Mutating a minibinder against ribosome-recycling factor

The target is ribosome-recycling factor from Actinomycetes, possibly just one domain of it.

Target sequence: MASIEKALRDSDLGVNPGNDGVVIRVTLPSLTEERRKEYIKVAHHKAEDARVSIRNIRRNAKEALDKLSKAGGVGEDEISRAEKELDKVTTDHIDKVDESLKHKEVELLEV

Starting minibinder: GEEIRFFFFPEAEEEVVEFTVSEDASYSELIEFLLNLFRPFLDFAIYAFLNGPDDDDDDDDFKRYLDIPDRFQDLAKELILRLNQ

Here is the predicted structure of the unmutated complex.
Amino acid sequence: MASIEKALRDSDLGVNPGNDGVVIRVTLPSLTEERRKEYIKVAHHKAEDARVSIRNIRRNAKEALDKLSKAGGVGEDEISRAEKELDKVTTDHIDKVDESLKHKEVELLEV
Amino acid sequence: GEEIRFFFFPEAEEEVVEFTVSEDASYSELIEFLLNLFRPFLDFAIYAFLNGPDDDDDDDDFKRYLDIPDRFQDLAKELILRLNQ
């Protein structure tokens, strides 16, 4: 747990916010334009990785549905409904990534 | 029949998600199980994006983040294999 929790918490500014009732947020009081571009580039890279992961998971789920369809026992209407649900959930999660990236960009550009 | 249990955990104790399906589950029940499995994997992918490492040079936890699609595929394949029994 601790090693995973640490790695997940190091994703932003190296802050380790823990659940200990003391939260220390490191705020960069002055960022050069070059440093801001670096942080924005990192955020875009992380967002792209998330999108790739989401699309790969959807692809694997669709492959599983295709195999269930070929195995028989379910109607084409039920498979079609499941595929629509996969697409909806995927789109919702892609939108969440894009929204989170936009919020991070606004935070980094804020005066 | 007996239940078949699948566990997905991002190694955070509160994030362990347990999935069960009956050995006698119909194909329709297996499809619903697959859909219920799909959402937590996507939620974890977003969680890892928000909290994961910035690069992958020394961090085994980042490799786990990259493994999420393969882990889902392994679970889906196991489900398919049980359908063929």

Every structure and outcome here is a computer prediction, and none has been confirmed by experiment.

Round 1. The binder takes p.Glu11Asp, p.Pro69Leu and p.Phe72Tyr. Glu11 sits in a loop with no steady target contact. In the second helix, Pro69 rests on target Ser53, Asn56 and Ile57 and hydrogen-bonds to Asn60 through its backbone, while Phe72 lies against target Ile57, Asn60 and Ala61. The variant is less likely to bind than the starting design, by the model. It has no reliable placement on the target. Losing proline's rigidity or burying a tyrosine hydroxyl could each be responsible.

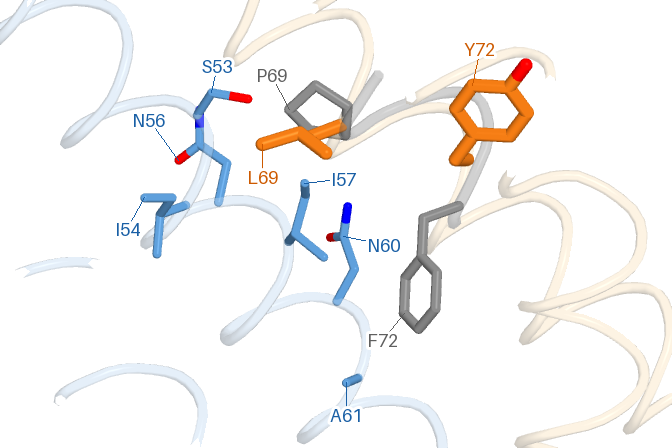
p.Pro69Leu and p.Phe72Tyr overlaid on the earlier pose near target Ser53, Ile57 and Asn60, with old side chains gray, new ones orange and target residues blue. In every panel, a dashed line is a polar contact in that particular model; the text follows the consensus of the predictions, so the two can differ.

Round 2. Here p.Phe72Tyr comes with p.Ala12Met, at a loop position without steady contact, and p.Leu34Gln, replacing a first-helix leucine that touches target Ala64 and Leu65. The set is predicted to be deleterious. No convincing complex emerges, perhaps because glutamine's polar amide finds no partner on that greasy patch, though the tyrosine is also a suspect.

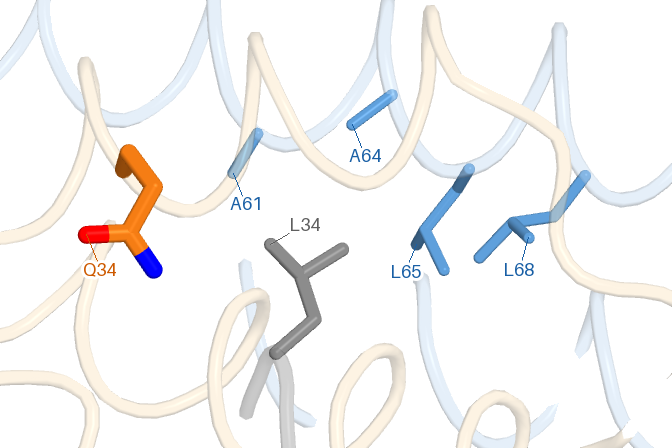
p.Leu34Gln overlaid on the earlier pose beside target Ala64 and Leu65.

Round 3. The mutations are p.Leu34Arg, p.Leu42Arg and p.Phe72Leu. Like Leu34 and Phe72, the binder's Leu42 makes nonpolar contacts, in its case with target Ile54, Ile57, Val89 and His93. Together the changes are expected to hurt. The model cannot settle on a pose, plausibly because charged arginines are costly to bury among hydrophobic side chains.

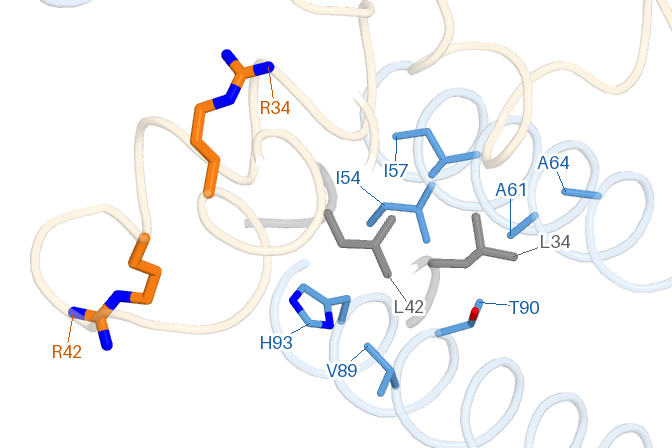
p.Leu42Arg and p.Leu34Arg overlaid on the earlier pose near target Ile54, Ile57, Ala64 and Val89.

Round 4. Next come p.Asp43Ser, p.Asn51Arg and p.Phe72Glu. In the binder's first helix, Asp43 hydrogen-bonds to target His93, and Asn51 has no lasting contact. This combination is predicted to destabilize the complex. Its geometry is uncertain, but serine may be too short to reach the histidine, and glutamate seems a poor match for target Ile57 and Ala61.

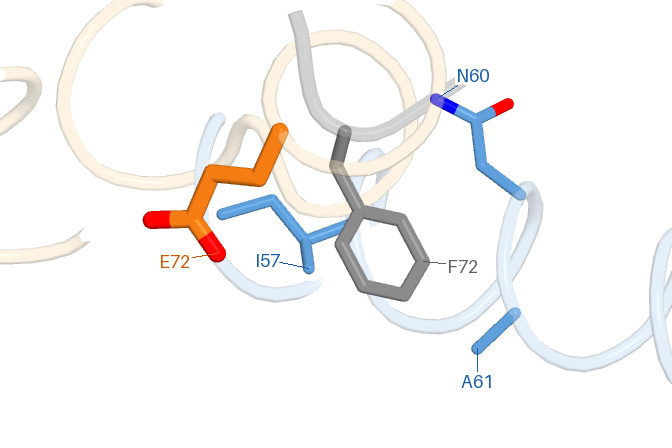
p.Phe72Glu overlaid on the earlier pose against target Ile57, Asn60 and Ala61.

Round 5. This round combines p.Leu42Ile and p.Phe72Arg with p.Gly52Ala, where the glycine only grazes target Lys46. By the model, binding becomes less likely, and the starting design remains the running best. No dependable pose is found. Isoleucine branches close to the backbone and may fit differently from leucine, while arginine brings charge to a largely nonpolar contact.

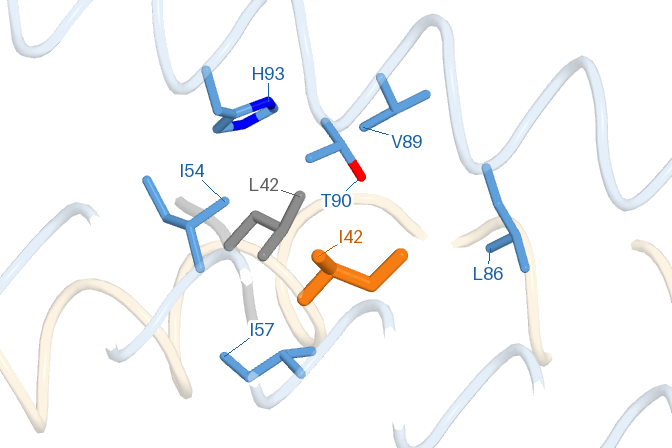
p.Leu42Ile overlaid on the earlier pose among target Ile54, Ile57, Val89 and His93.

Round 6. The binder receives p.Phe38Ala, p.Leu42Met, p.Phe62Tyr and p.Asp70Asn. Phe38, a turn from Leu42, presses on target Ile57, Arg58, Ala61, Leu86 and Val89. In the second helix, Phe62 brushes target Asp49 and Asp70 brushes Asn60. The variant is much more likely to bind, by the model, and becomes the running best with all four mutations. Ala38 hardly reaches the target, but Met42 keeps leucine's partners and adds target Arg58 and Thr90. Tyr62 hydrogen-bonds to target Asp49, Asn70 stays peripheral, and binder Asp43 gains a salt bridge to target Lys96. Removing the bulky ring may let flexible methionine settle between the target's helices, although no single mutation can be credited.

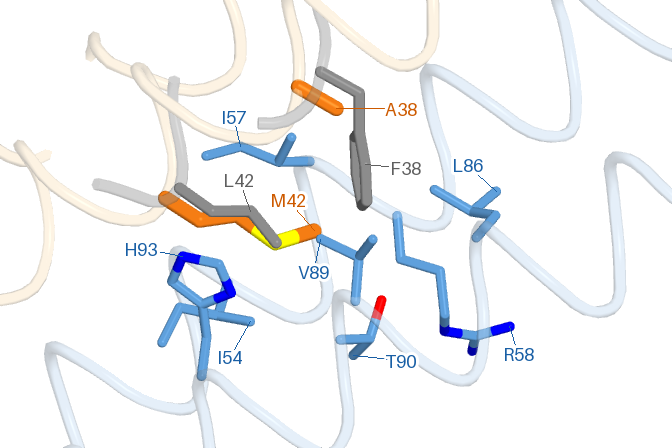
p.Leu42Met and p.Phe38Ala beside target Ile57, Arg58, Leu86, Val89 and Thr90.

Round 7. On this new background come p.Ala45Val, p.Phe49Ala and p.Phe72Arg. Ala45 lightly touches target Ala50 and Ser53, and Phe49, farther along the first helix, covers target Asp49, Ala50 and Ser53. The trio is predicted to be strongly deleterious. The model loses confidence in the pose, and stripping aromatic rings from two separate contact patches is a likely cause.

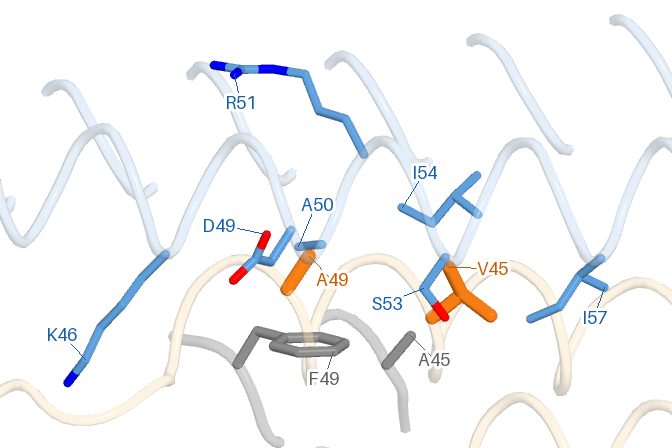
p.Phe49Ala and p.Ala45Val overlaid on the earlier pose near target Asp49, Ala50 and Ser53.

Round 8. Three first-helix positions change through p.Phe41Ile, p.Ile46Gln and p.Phe49Tyr. Phe41 skims target Ile57, while Ile46 nestles against target Ile54, His93, Lys96 and Val97. The result is expected to hurt badly. With no trustworthy structure to inspect, one guess is that the new amide and hydroxyl make this stretch too polar for its partners.

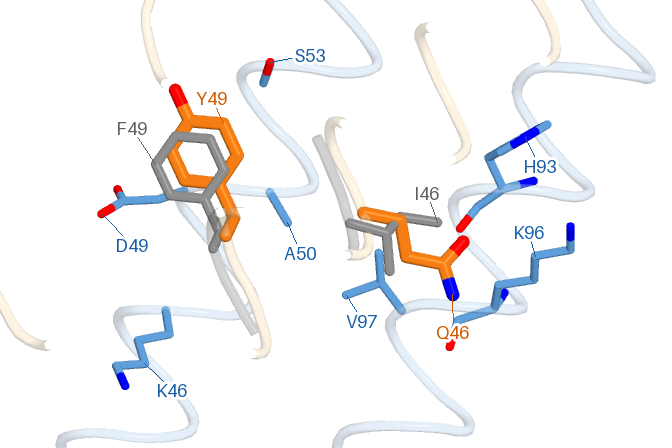
p.Ile46Gln and p.Phe49Tyr overlaid on the earlier pose near target Ala50, His93 and Val97.

Round 9. The mutations are p.Ser28Tyr, p.Ala38Val, p.Ile46Val and p.Phe72Val. Early in the first helix, Ser28 hydrogen-bonds to target Glu78, and Ala38 just reaches target Ile57 and Leu86. The model predicts that the set destabilizes the complex. The binder shifts, and Tyr28 leans on target Val74 and Glu78 without the hydrogen bond. Val38 makes fuller contact, but Val46 loses target Ile54 and Val97, and Val72 retains only Ile57. Valine appears too short at those last two positions.

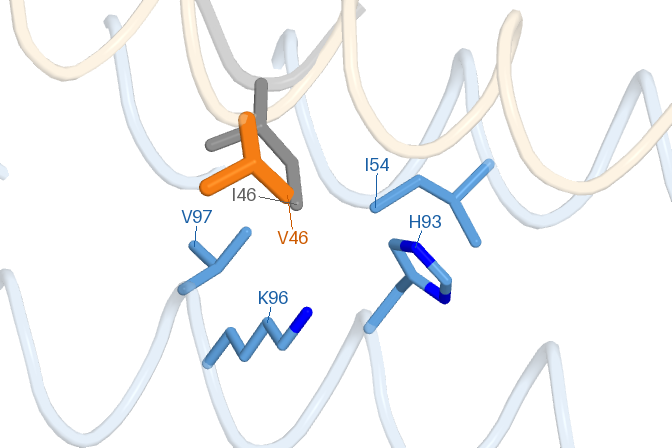
p.Ile46Val with target Ile54, His93, Lys96 and Val97.

Round 10. This variant carries p.Ala38Tyr, p.Arg39Asn and p.Gln73Asp. Binder Arg39 forms a salt bridge with target Glu85 and touches Val89, while binder Gln73 rests on target Asn60 and hydrogen-bonds to Glu63. Binding is far less likely, by the model. No pose is credible. Tyrosine may crowd the space beside binder Met42, asparagine cannot form the salt bridge, and aspartate could repel target Glu63.

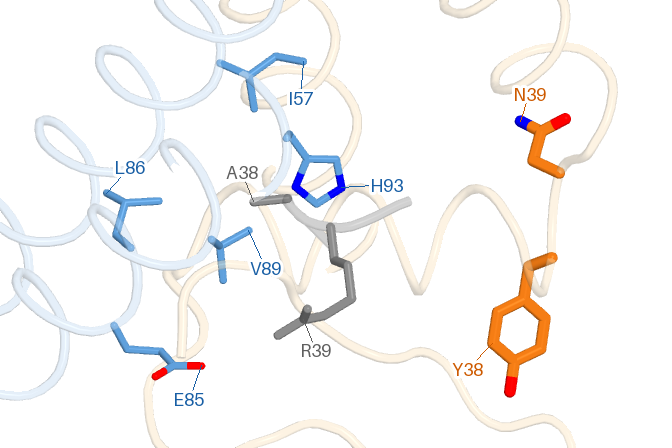
p.Ala38Tyr and p.Arg39Asn overlaid on the earlier pose near target Ile57, Glu85 and Leu86.

Round 11. Now p.Tyr27His joins p.Phe41Leu and p.Phe49Gln. Tyr27, at the start of the first helix, lies over target Leu68, Ala71 and the loop residues Gly73 and Val74. The prediction is that the group is deleterious. His27 hydrogen-bonds to the backbone of target Gly72, Leu41 meets Ile57, and Gln49 still touches Asp49 and Ala50. However, the pose moves, and binder Tyr62 loses its hydrogen bond to target Asp49. The new contacts may not repay the lost aromatic surface.

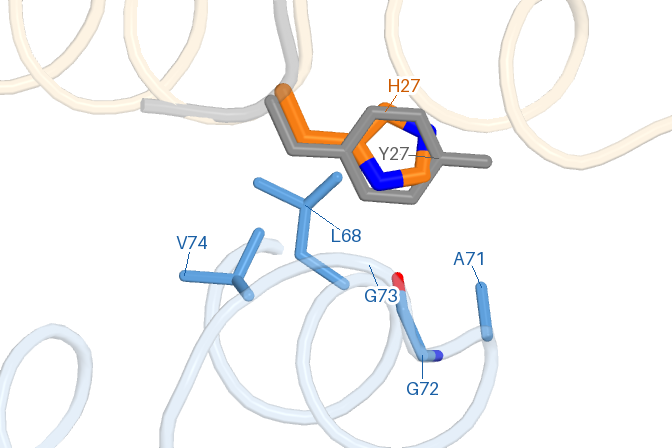
p.Tyr27His beside target Leu68, Gly72 and Val74.

Round 12. Three conservative mutations fall in the second helix: p.Asp59Glu, p.Lys63Arg and p.Leu83Ile. None of the old residues touches the target consistently. The set is predicted to stabilize the complex and is carried forward as the running best. Ile83 now contacts target Leu68, while Glu59 and Arg63 have no steady partner there. Elsewhere, binder Phe41 closes on target Ile57 and binder Phe49 on target Lys46 and Ala47, though the salt bridges to target Glu85 and Lys96 disappear. Better overall seating may be the reason, but the contacts do not clearly explain the gain.

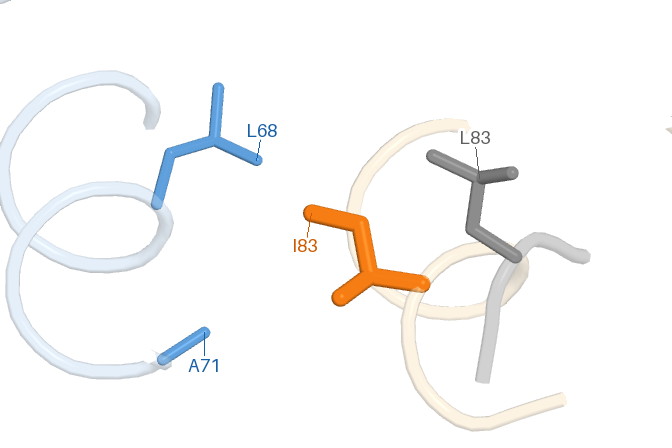
p.Leu83Ile near target Leu68 and Ala71.

Round 13. The first helix takes p.Leu34Ile, p.Met42Ile, p.Phe49Gly and p.Pro53Leu. Leu34 and Met42 hold their hydrophobic patches, Phe49 now spans target Lys46, Ala47, Val97, Ser100 and Leu101, and Pro53 grazes target Lys46. A large destabilization of the complex is predicted. The model offers no firm pose. Glycine removes a broad contact and tends to loosen helices, and isoleucine probably lacks methionine's reach.

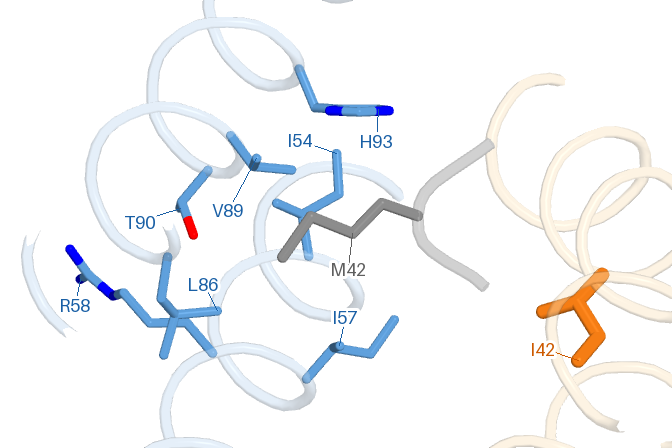
p.Met42Ile overlaid on the earlier pose among target Ile54, Arg58, Val89 and Thr90.

Round 14. In the second helix, p.Phe72Val and p.Gln73Glu accompany p.Ala76Lys. Phe72 still covers target Ile57, Asn60 and Ala61, Gln73 touches Asn60, and Ala76 sits at the edge of Asn60 and Ala64. These changes are expected to hurt a great deal. Lys76 makes a salt bridge with target Glu63, but Val72 loses Ala61, Glu73 pulls away from Asn60, and binder Ile80 leaves target Ala64. An exposed charge pair seems a poor trade for close packing.

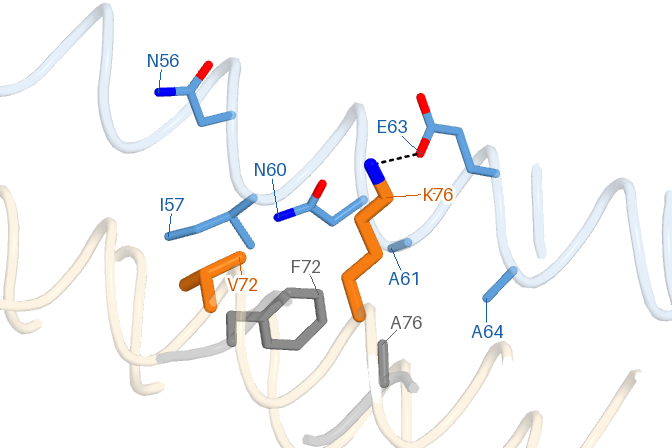
p.Phe72Val and p.Ala76Lys near target Ile57, Asn60, Ala61 and Glu63.

Round 15. The binder takes p.Ala38Val, p.Phe49Arg, p.Gln73Met and p.Ile80Leu. Ala38 only brushes target Ile57, whereas Ile80 lies against target Ala64, Lys67 and Leu68. The model rates this variant less likely to bind. In a shifted pose, Val38 and Met73 gain packing, but Leu80 has no steady contact and binder Tyr62 loses target Lys46 and Asp49. Arg49 hydrogen-bonds to target Ser53 and leaves the Val97 and Leu101 patch, which probably suits an aromatic ring better.

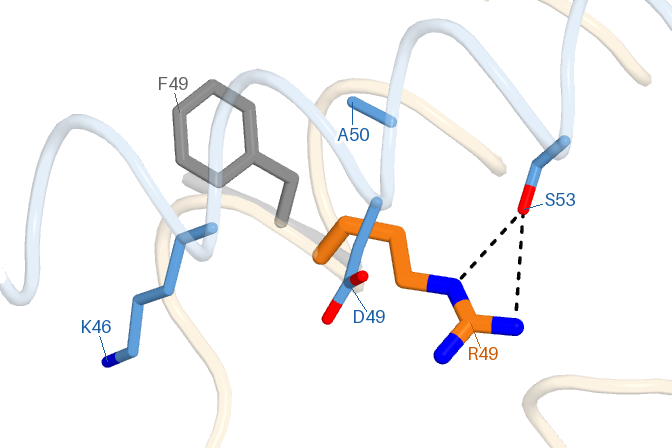
p.Phe49Arg near target Lys46, Asp49, Ala50 and Ser53, with the old binder overlaid on the new pose.

Round 16. This round brings p.Ile31Val, p.Leu34Pro, p.Phe41Tyr and p.Pro69Glu. Ile31 fits against target Leu65, Leu68, Val74 and Glu78, and Leu34 against Ala61, Ala64 and Leu65. Phe41 touches target Ile57, and Pro69 meets Ser53, Asn56 and Asn60. The effect is predicted to be severely deleterious. The binder cannot be placed with confidence. Proline is an obvious suspect, since it tends to kink a helix, although the other changes may contribute.

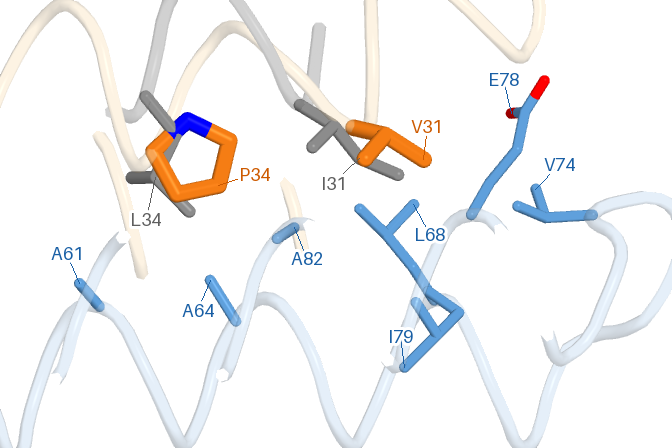
p.Ile31Val and p.Leu34Pro near target Ala61, Ala64, Leu68 and Val74.

Round 17. The mutations are p.Leu50Met, p.Ala76Ile and p.Ile83Gln. Leu50 has only glancing contact with target Ser100 and Lys104, Ala76 is close to target Asn60 and Ala64, and Ile83 rests on target Leu68. Binding becomes much less likely, by the model. No reliable pose remains. Position 76 may have little room for a larger side chain, and glutamine gives up a hydrophobic contact.

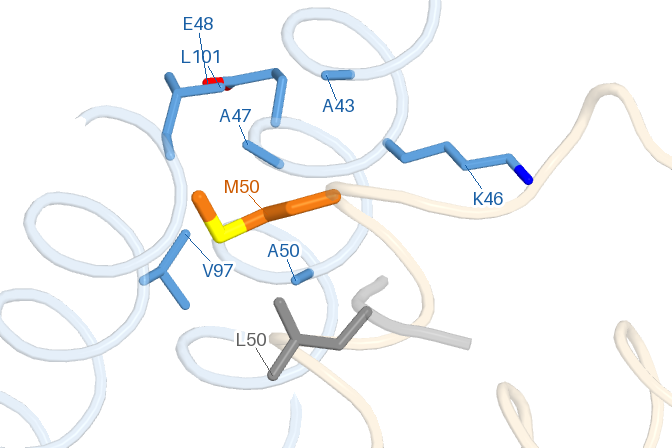
p.Leu50Met overlaid on the earlier pose near target Lys46, Ala47, Val97 and Leu101.

Round 18. The binder receives p.Pro53Ile, p.Asp56Pro and p.Asp74Lys. Pro53, at the end of the first helix, grazes target Lys46. Neither Asp56 in the following loop nor Asp74 in the second helix has a steady contact. The set is expected to help and becomes the running best. Ile53 lies against target Ala43 and Lys104, with a backbone hydrogen bond to the latter, and Pro56 settles on target Tyr39. Lys74 makes no lasting contact. The gain probably comes from extending the interface, with proline perhaps stiffening the loop as well.

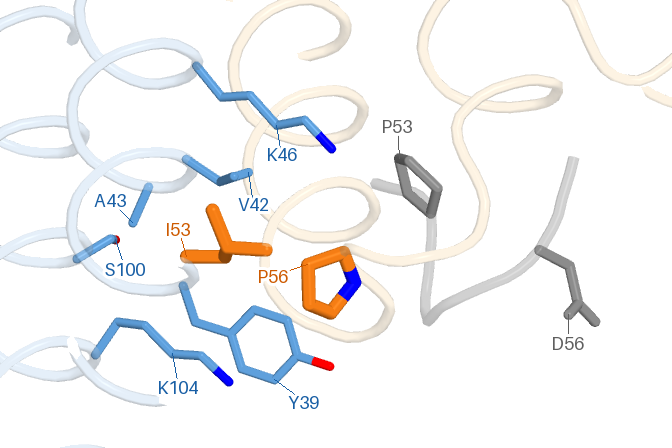
p.Pro53Ile and p.Asp56Pro near target Tyr39, Ala43 and Lys104, with the old binder overlaid on the new pose.

The overall best design carries the mutations from rounds 6, 12 and 18. It is far more likely to bind than the starting design, by the model, and its predicted interface is confident.

Final minibinder: GEEIRFFFFPEAEEEVVEFTVSEDASYSELIEFLLNLARPFMDFAIYAFLNGIDDPDDEDDYRRYLDIPNRFQKLAKELILRINQ

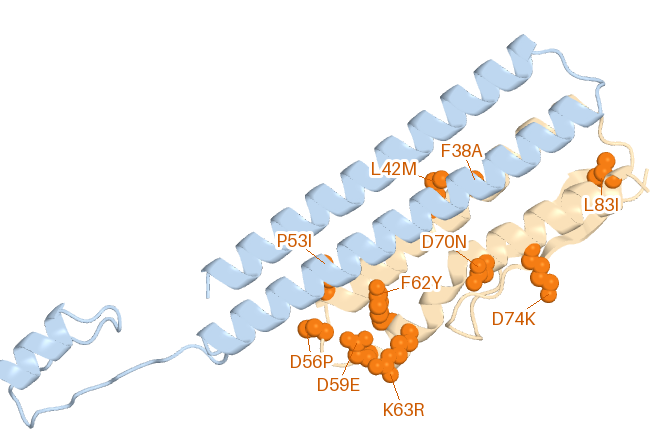
The final complex, with the target pale blue, the binder pale orange and side chains that differ from the start shown as orange spheres.

Because mutations always came in groups, the preferences at single positions are inferences. The predictions favor a long hydrophobic stripe on the binder's first helix. Tyr27, Leu30, Ile31, Leu34 and Leu35 cover the target from Ala61 to Leu86. In the middle, a small residue at 38 pairs with a long, flexible methionine at 42, which reaches target Ile54, Ile57, Arg58 and Val89. Ile46 and the aromatic Phe49 continue the stripe over target Val97 and Leu101, and nonpolar Ile53 and Pro56 extend it to target Ala43 and Tyr39. On the second helix, the model favors Phe72 against target Ile57 and Ala61, a small residue at 76, and Ile80 against target Ala64.

Polar groups are favored along the edges, where they have partners. Binder Ser28, Asp43 and Tyr62 hydrogen-bond to target Glu78, His93 and Asp49, respectively, and binder Asp57 and Glu59 form salt bridges with target Arg35 and Lys46.

The predictions argue against replacing Phe49 or Phe72, since every variant that did so fell behind. They also disfavor charged or polar side chains at binder positions 34, 42 and 46, proline in the middle of the first helix, and giving up close packing for a surface salt bridge.